The site on the phosphocarrier protein of [Clostridium] aminophilum asks a binder to handle two kinds of chemistry at once. Its helices and loops place nonpolar residues (isoleucine, phenylalanine, alanine) beside charged ones (glutamate, aspartate, lysine, arginine), so a binder must cover the former without burying the latter unpaired. The binder here is a 118-residue nanobody. All structures and binding effects below are computed, and none has been measured.

Target sequence: MISEQVILGVPEGLHLRPANRLCNIAIGFQSSITFRVRESDYNAKSVLSTLGACIRFGDTFEIRCDGPDEQEALKAMCEAVRGELT

Starting nanobody: QVQLQESGGGLVQAGGSLRLSCAASGSISSIYNMGWYRQAPGKEREFVAAILVYGLTIYADSVKGRFTISRDNAKNTVYLQMNSLKPEDTAVYYCAVRLFGNPKEFYWGQGTQVTVSS

Predicted complex (target, then binder):
């Protein structure tokens, strides 16, 4: 298991469209991928779960990846949430 | 089943360049992620680069700025342009793909040797 603290760089926040794009990135990995926000975990591979995290521009949260491709998964998720895919 | 064929490896002097290719064939209904891994003698396989959905590219820190990954979707082929090669880049380079709808399986190529002399 590997994790990183990140700041959301998507100006519109993780609403439906960015959440869906992030989910489509996440499902491409074998590893489990979760967001930890205020001591609650959310499934990055579920659009509904990701929306439920209510992450806004500038929020800090933790991305956790656990599996055989966890390093690749963490790199991809961190790049996406920092706004490199907007 | 998916078959992967790497090409483009060889011997090159430090500072030189190589371009690796990986062509996917067989039952390739939808290739989701394509990437490159490498394994040097006596070391574990390590991630090098991948190209994902929406054109997102990711790189290992050791190659960022020197290697560029790209994809030709019409040919189901991924390329790795390797510039400013160093002796530490010497390894067998493996192509890997994951198909949409089958997230638990990687398909691997047989590998191509890259040797960088000082």
């Amino acid at each position: 298991m590997i994790s990183e603290q990140v700041i959301l760089g998507v100006p519109e926040g993780l609403h439906l469209r960015p959440a869906n794009r992030l989910c489509n990135i996440a499902i491409g990995f074998q590893s489990s991928i979760t967001f930890r926000v205020r001591e609650s975990d959310y499934n990055a591979k579920s659009v509904l779960s990701t929306l439920g995290a209510c992450i806004r521009f500038g929020d800090t949260f933790e991305i956790r990846c656990d599996g055989p491709d966890e390093q690749e998964a963490l790199k991809a998720m961190c790049e996406a949430v920092r706004g490199e895919l907007t | 089943q998916v078959q992967l064929q790497e090409s483009g490896g060889g011997l090159v002097q430090a500072g030189g360049s190589l371009r690796l290719s990986c062509a996917a064939s067989g039952s390739i209904s939808s290739i989701y992620n394509m990437g490159w891994y490498r394994q040097a003698p006596g070391k574990e396989r390590e991630f090098v680069a991948a190209i994902l959905v929406y054109g997102l590219t990711i790189y290992a820190d050791s190659v960022k700025g020197r290697f560029t990954i790209s994809r030709d979707n019409a040919k189901n082929t991924v390329y790795l342009q390797m510039n400013s090669l160093k002796p530490e880049d010497t390894a067998v380079y493996y192509c890997a793909v994951r198909l949409f709808g089958n997230p638990k399986e990687f398909y691997w190529g047989q590998g191509t040797q890259v040797t960088v002399s000082s």

Numbering runs sequentially along each chain and follows no antibody scheme. Mutations are always in the nanobody, mostly in its binding loops CDR1 to CDR3, and the residues they contact belong to the target. Each mutant is built on and compared with the current lead, initially the starting nanobody.

## Mutant 1

Leu56→Tyr/Arg98→Lys alters CDR2 and CDR3. Leu56 rests against target Ala76 and Glu79, while Arg98 hydrogen-bonds to the Gly28 backbone and forms a salt bridge with Asp69. The pair is predicted to impair binding severely and is discarded. No reliable complex emerges. Tyrosine may be too bulky, or lysine may be unable to span both partners of the guanidinium group.

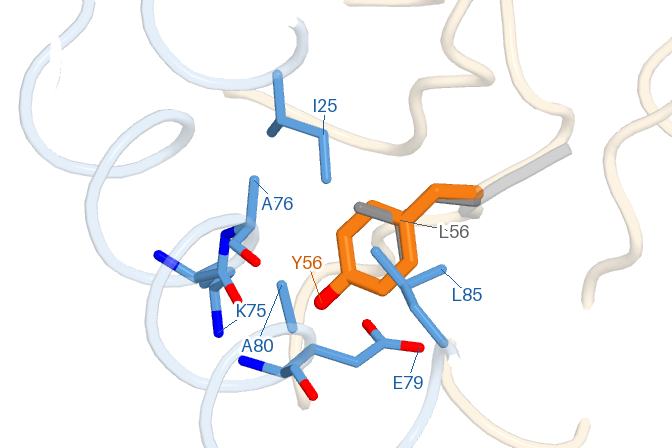
Leu56→Tyr overlaid on the lead's pose near target Ala76, Glu79 and Ala80, with the old side chain gray, the new one orange and target residues blue. In every panel, a dashed line is a polar contact in that particular model; the text follows the consensus of the predictions, so the two can differ.

## Mutant 2

Leu52→Val/Val53→Gln/Tyr54→Gln rewrites part of CDR2. Leu52 contacts target Phe29 and Ala76, Val53 contacts Ile25, and Tyr54 lies across Arg21, Asn24 and Ile25, hydrogen-bonding to Asn24. By the model, this mutant is far less likely to bind, so the lead stands. Its placement is uncertain, plausibly because a shorter side chain and two polar ones cover the nonpolar patch poorly.

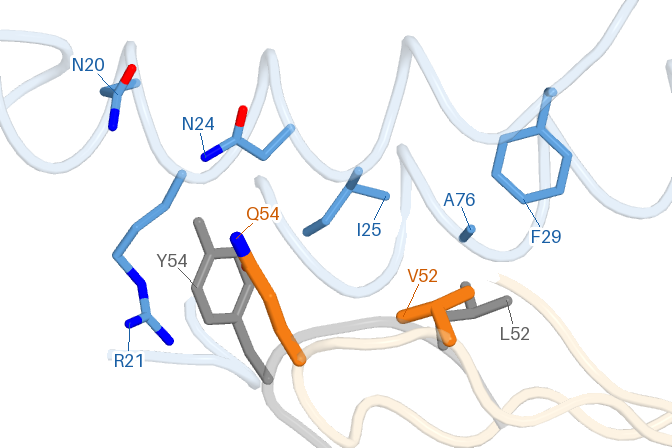
Tyr54→Gln and Leu52→Val overlaid on the lead's pose near target Arg21, Asn24, Ile25 and Phe29.

## Mutant 3

In Tyr32→Phe/Leu99→Phe, the original Tyr32 of CDR1 hydrogen-bonds to the backbone of target Asn24 and touches Ile27 and Gly28. Leu99 of CDR3 has no stable partner. The mutations are predicted to improve binding, and this mutant becomes the current lead. Phe32 sits against Ile25, Gly28 and Phe29, while Phe99 stays clear of the target. Nanobody Phe100 gains contact with Ile27, and Val53 largely leaves Ile25. Losing the hydroxyl may let ring 32 settle into more nonpolar surroundings, although an indirect contribution from Phe99 cannot be excluded.

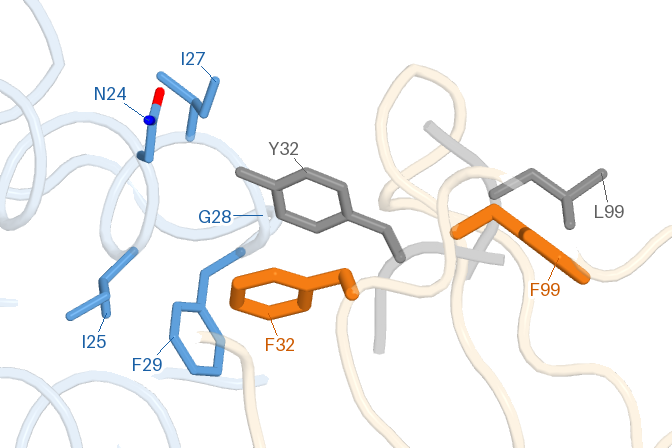
Tyr32→Phe and Leu99→Phe with target Asn24, Ile25, Ile27, Gly28 and Phe29.

## Mutant 4

Ile28→Thr/Ser30→Gly/Asn33→Lys changes three CDR1 residues, none of which steadily touches the target in the current lead. A large predicted loss of binding follows, and the set is dropped. The model finds no dependable pose, and lost contacts cannot explain this. An altered loop conformation is one possibility.

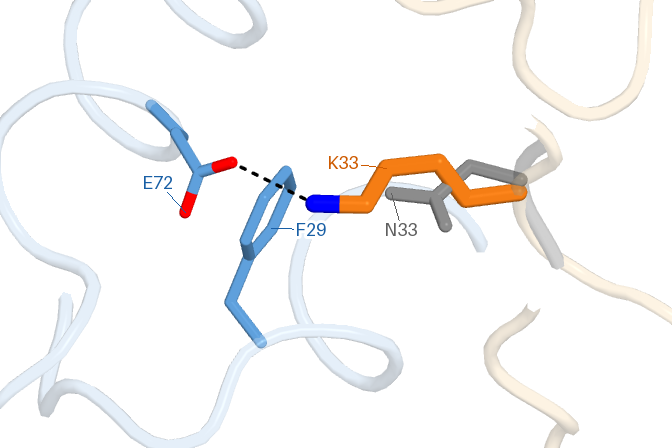
Asn33→Lys with target Phe29 and Glu72.

## Mutant 5

Leu52→Met/Pro103→Arg replaces a CDR2 contact with target Phe29 and a CDR3 contact with Gln30. The result is much less likely to bind, by the model, and is not retained. No well-defined complex forms in the prediction. Both replacements are more flexible than the originals, which could loosen the fit against Phe29 or the shape of CDR3.

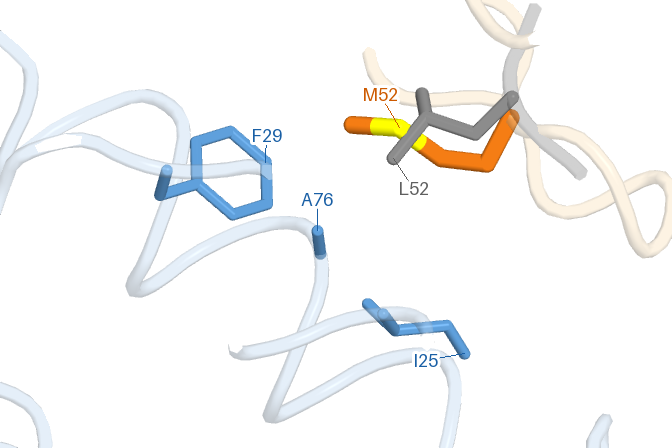
Leu52→Met overlaid on the lead's pose near target Ile25, Phe29 and Ala76.

## Mutant 6

Val53→Thr/Ile58→Gly affects two CDR2 residues. Val53 only grazes target Ile25, whereas Ile58 nestles against Glu72, Lys75 and Ala76. Binding is predicted to be strongly impaired, leaving the lead unchanged. The pose is unresolved. Glycine removes the whole side chain that meets this helix, making it the likelier cause, though this mutant does not separate the two.

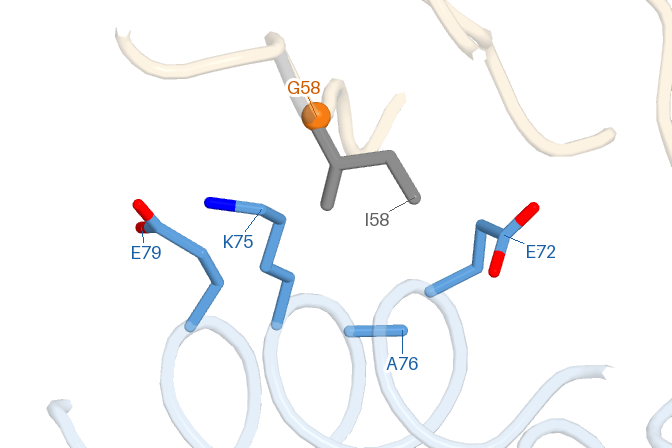
Ile58→Gly overlaid on the lead's pose near target Glu72, Lys75, Ala76 and Glu79.

## Mutant 7

Ile28→Thr/Ser30→Gly/Lys104→Ala joins two CDR1 mutations from mutant 4 to one in CDR3. Ile28 and Ser30 lack steady contacts, while Lys104 leans on target Gln30 and makes a backbone hydrogen bond to it. The model rates this mutant far less likely to bind, and it is set aside. Ala104 scarcely reaches Gln30, and Thr28 and Gly30 remain off the target. Nanobody Arg98 gains a salt bridge to Glu72 and Phe100 reaches Gly28, so the contacts poorly explain so large a loss. Suspicion falls on the CDR1 pair shared with mutant 4, which may normally support the loop.

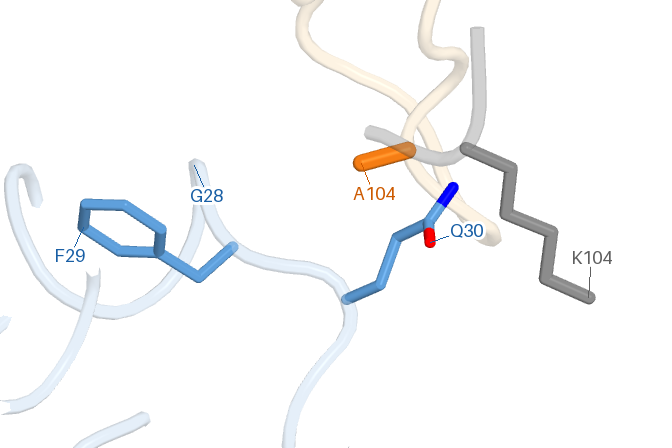
Lys104→Ala with target Gly28, Phe29 and Gln30.

## Mutant 8

Asn33→Lys/Gly55→Asp/Lys104→Ala involves all three loops. Asn33 and Gly55 have no regular partner, and Lys104 contacts target Gln30 as before. The combination is predicted to improve binding and takes over as the current lead. Lys33 forms a salt bridge with Glu72, while Asp55 and Ala104 make no steady contact. Elsewhere in the nanobody, Tyr37 gains packing against Glu72, Leu56 against Ile25 and Arg98 against Gln30.

The new charge pair is an appealing explanation, but it is not isolated. Since Lys33 and Ala104 are both tolerated here, Ile28→Thr/Ser30→Gly becomes the more probable liability in mutants 4 and 7.

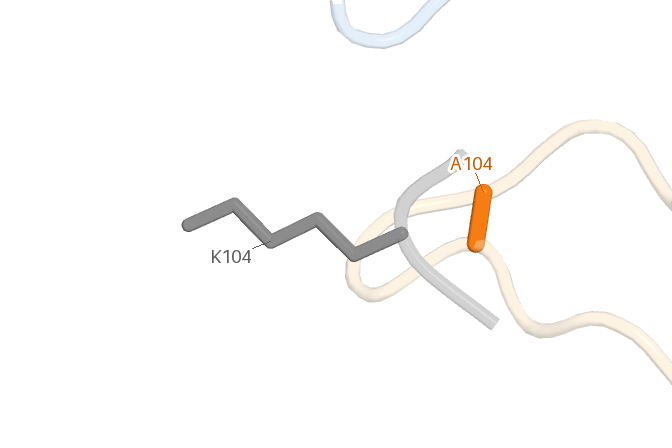
Lys104→Ala, with the previous nanobody overlaid on the new pose and no target residue near enough to draw.

## Mutant 9

Phe106→Asp replaces a CDR3 aromatic residue that has no lasting contact with the target. By the model, the mutant is more likely to bind, and it becomes the current lead. Asp106 is also out of contact, so the interface offers no direct explanation. The gain belongs to this mutation alone and might arise through the conformation of CDR3.

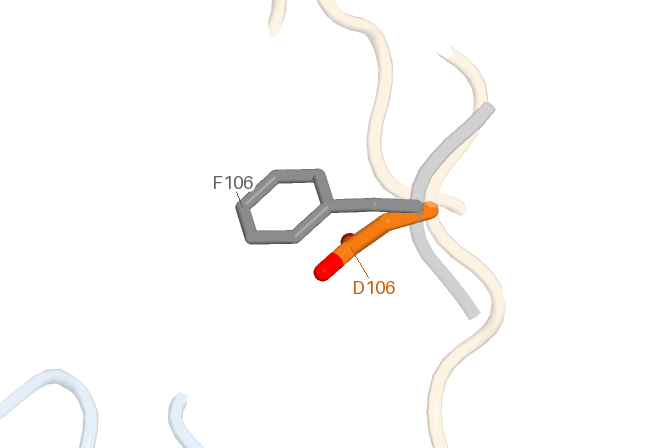
Phe106→Asp, with no target residue near enough to draw.

## Mutant 10

Leu56→His/Arg98→Val revisits the positions of mutant 1. Leu56 now touches target Ile25, Ala76, Glu79, Ala80 and Glu84, and Arg98 engages the Gly28 backbone, Gln30 and Asp69. These mutations are predicted to impair binding greatly and are rejected. No credible pose is obtained. Valine can supply neither the hydrogen bond nor the salt bridge, and histidine, like tyrosine, puts a polar ring where an aliphatic chain fits. Either could account for the loss.

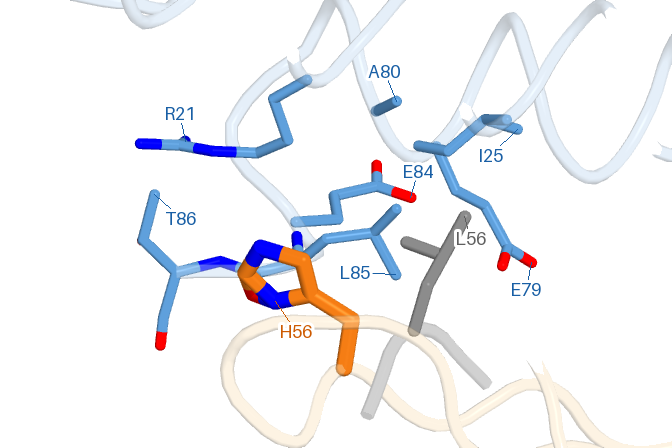
Leu56→His with target Ile25, Glu79, Ala80 and Glu84.

## Mutant 11

Leu52→Lys/Val53→Leu/Tyr59→Phe lies within CDR2. Leu52 meets target Phe29, Val53 brushes Ile25, and Tyr59 makes a backbone hydrogen bond to Lys75. Predicted binding falls sharply, and the lead is kept. The model cannot place this mutant with confidence. Phenylalanine preserves the backbone at 59, so a charge at the nonpolar position 52 seems more suspect, although the extra bulk at 53 may also matter.

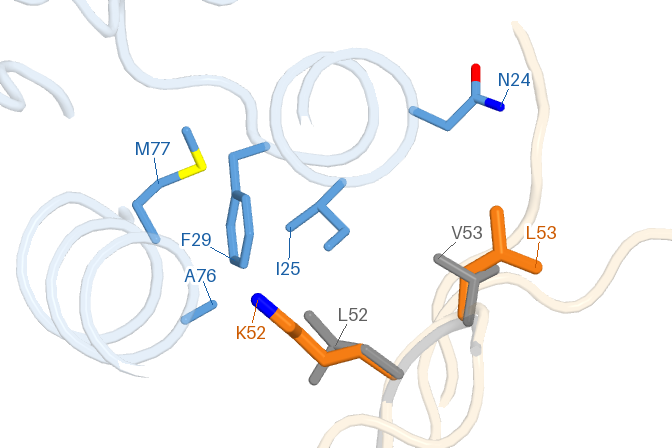
Leu52→Lys and Val53→Leu overlaid on the lead's pose near target Ile25, Phe29 and Ala76.

## Mutant 12

Val53→Thr alone adds a hydroxyl to a CDR2 side chain that has only marginal contact with target Ile25. It is predicted to leave binding essentially unchanged and is not carried forward. Thr53 rests on Ile25, while nanobody Arg98 loses its contact with Gln30. Threonine's valine-like shape probably explains the tolerance. Although the lead has since changed, this points to Ile58→Gly as the main problem in mutant 6.

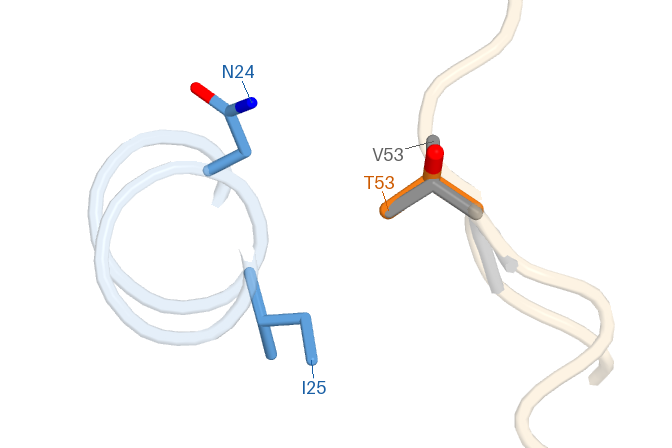
Val53→Thr with target Asn24 and Ile25.

## Mutant 13

Tyr54→Ser/Ile58→Phe shrinks one CDR2 side chain and enlarges another. Tyr54 covers target Arg21, Asn24 and Ile25, with a hydrogen bond to Asn24, and Ile58 contacts Glu72, Lys75 and Ala76. This mutant is far less likely to bind, by the model, and goes no further. Its docking is indeterminate. Serine probably leaves one helix uncovered, while phenylalanine may crowd the other.

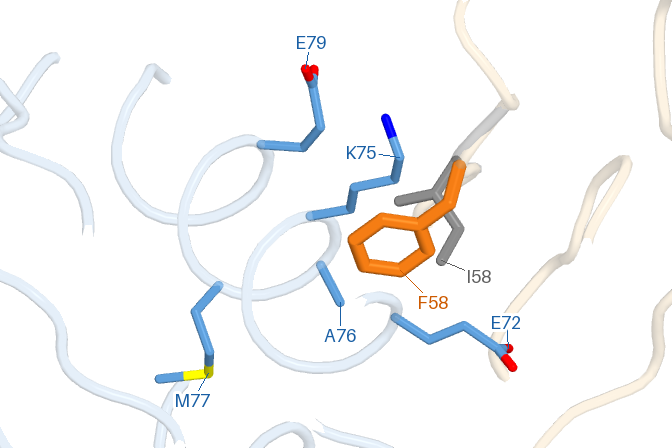
Ile58→Phe overlaid on the lead's pose near target Glu72, Lys75 and Ala76.

## Mutant 14

Lys33→Tyr/Gly101→Ser/Ala104→Gly alters CDR1 and CDR3. Lys33 pairs with target Glu72, Gly101 has no steady partner, and Ala104 is at most in fleeting contact with Gln30. The set is predicted to impair binding and is not adopted. Tyr33 gives up the salt bridge and only skims Phe29. Ser101 and Gly104 add no contacts, and nanobody Arg98 leaves Gln30. Loss of the charge pair is the simplest reading, though the CDR3 mutations could contribute.

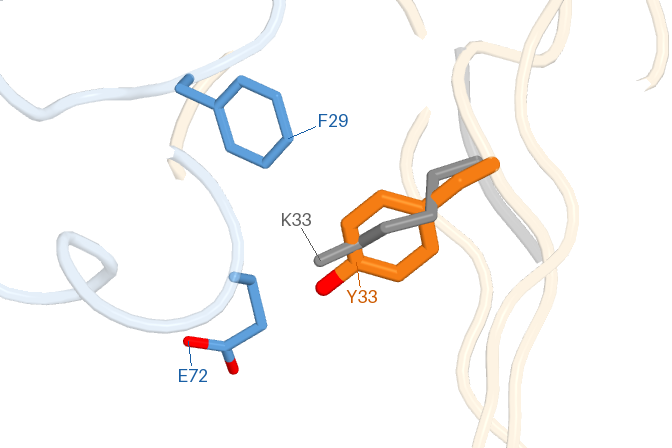
Lys33→Tyr with target Phe29 and Glu72.

## Mutant 15

Ile58→Lys/Phe100→Tyr changes the CDR2 residue lying against target Glu72, Lys75 and Ala76 and the CDR3 ring covering Ile27 and Gly28. The model predicts a major impairment of binding, so the lead remains. No trustworthy pose results. Lysine might reach Glu72, but it also brings a like charge toward Lys75 and gives up isoleucine's compact shape. The hydroxyl at 100 may carry its own cost.

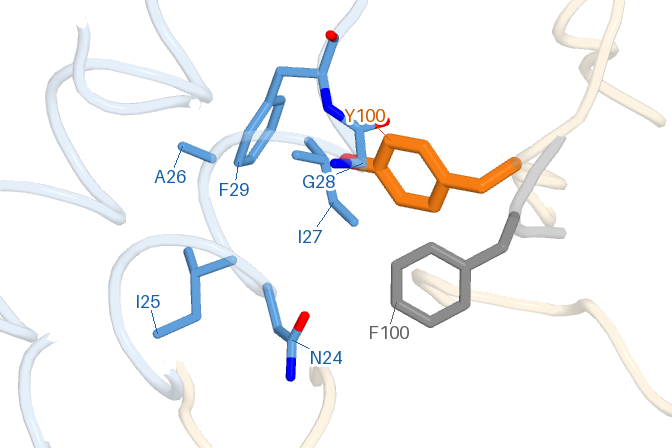
Phe100→Tyr overlaid on the lead's pose near target Ile27, Gly28 and Phe29.

## Mutant 16

Phe32→Ile/Lys33→Tyr/Tyr54→Arg spans CDR1 and CDR2. Phe32 contacts target Ile25, Gly28 and Phe29, Lys33 pairs with Glu72, and Tyr54 engages Arg21, Asn24 and Ile25. By the model, binding becomes far less likely, and the mutant is abandoned. The complex is poorly defined. Arginine at 54 may repel target Arg21, and the lost ring at 32 and lost charge at 33 may compound this.

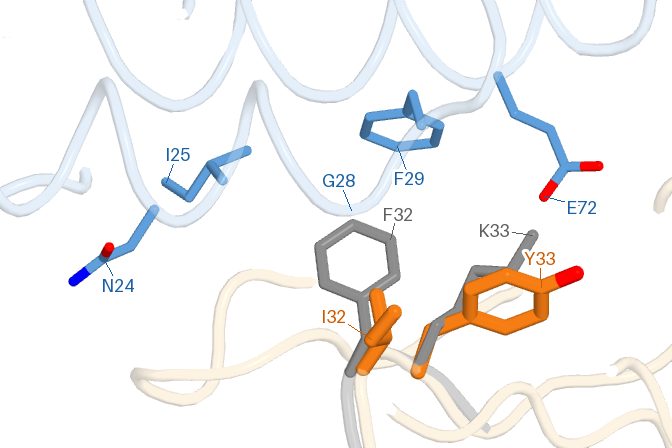
Phe32→Ile and Lys33→Tyr overlaid on the lead's pose near target Ile25, Gly28, Phe29 and Glu72.

## Mutant 17

Tyr54→Pro alone replaces the CDR2 ring that lies over target Arg21, Asn24 and Ile25 and hydrogen-bonds to Asn24. It is predicted to impair binding, and the lead is retained. Pro54 keeps only the Arg21 contact. Nanobody Ile58 also loses Glu72, and Arg98 loses Gln30. Tyrosine's broad face and hydrogen bond therefore appear useful, although proline's backbone constraint may add to the effect.

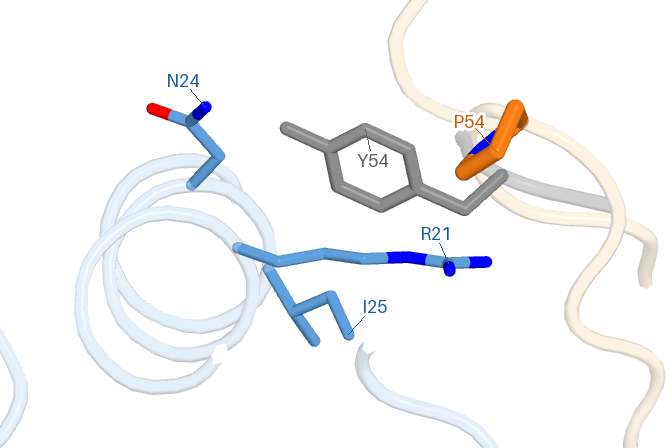
Tyr54→Pro with target Arg21, Asn24 and Ile25.

## Best design and site preferences

Mutant 9 is the best design overall, carrying Tyr32→Phe/Asn33→Lys/Gly55→Asp/Leu99→Phe/Lys104→Ala/Phe106→Asp. By the model, it is far more likely to bind than the starting nanobody, and its interface is predicted with confidence.

Final nanobody: QVQLQESGGGLVQAGGSLRLSCAASGSISSIFKMGWYRQAPGKEREFVAAILVYDLTIYADSVKGRFTISRDNAKNTVYLQMNSLKPEDTAVYYCAVRFFGNPAEDYWGQGTQVTVSS

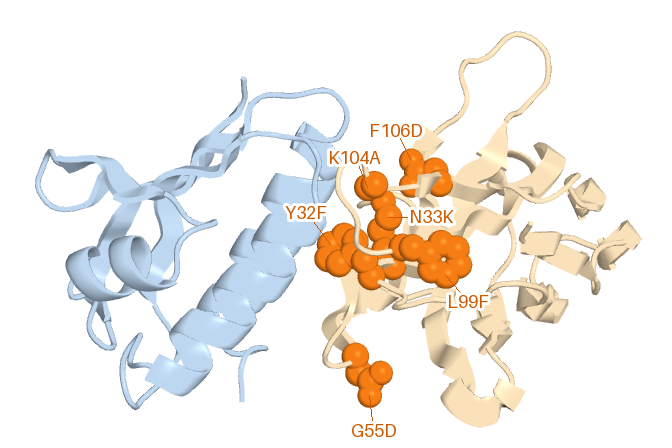
The final complex, with the target pale blue, the nanobody pale orange and side chains that differ from the start as orange spheres.

The predictions favor aromatic and aliphatic cover over target Ile25, Ile27, Gly28, Phe29 and Ala76. The nanobody supplies rings at Phe32, Tyr54 and Phe100, with Tyr54 also hydrogen-bonding to target Asn24, and aliphatic chains at Leu52, Leu56 and Ile58. Position 53 accepts valine or threonine.

Around this patch, the predictions favor complementary charges. Nanobody Lys33 pairs with target Glu72, and Arg98 with Asp69 while also bonding to the Gly28 backbone. Framework Asp61 and Lys64 pair with target Lys75 and Glu79, and framework Tyr37 and Phe47 help enclose Glu72. Aspartate is preferred to phenylalanine at nanobody position 106, for reasons the contacts do not reveal.

The changes to avoid, by the model, are removing the ring at 54, resizing or adding polarity at 52, 56 and 58, replacing Arg98 or Lys33, and altering nanobody Ile28 and Ser30 together. Only the first is tested in isolation, so the rest are inferences from combined mutations.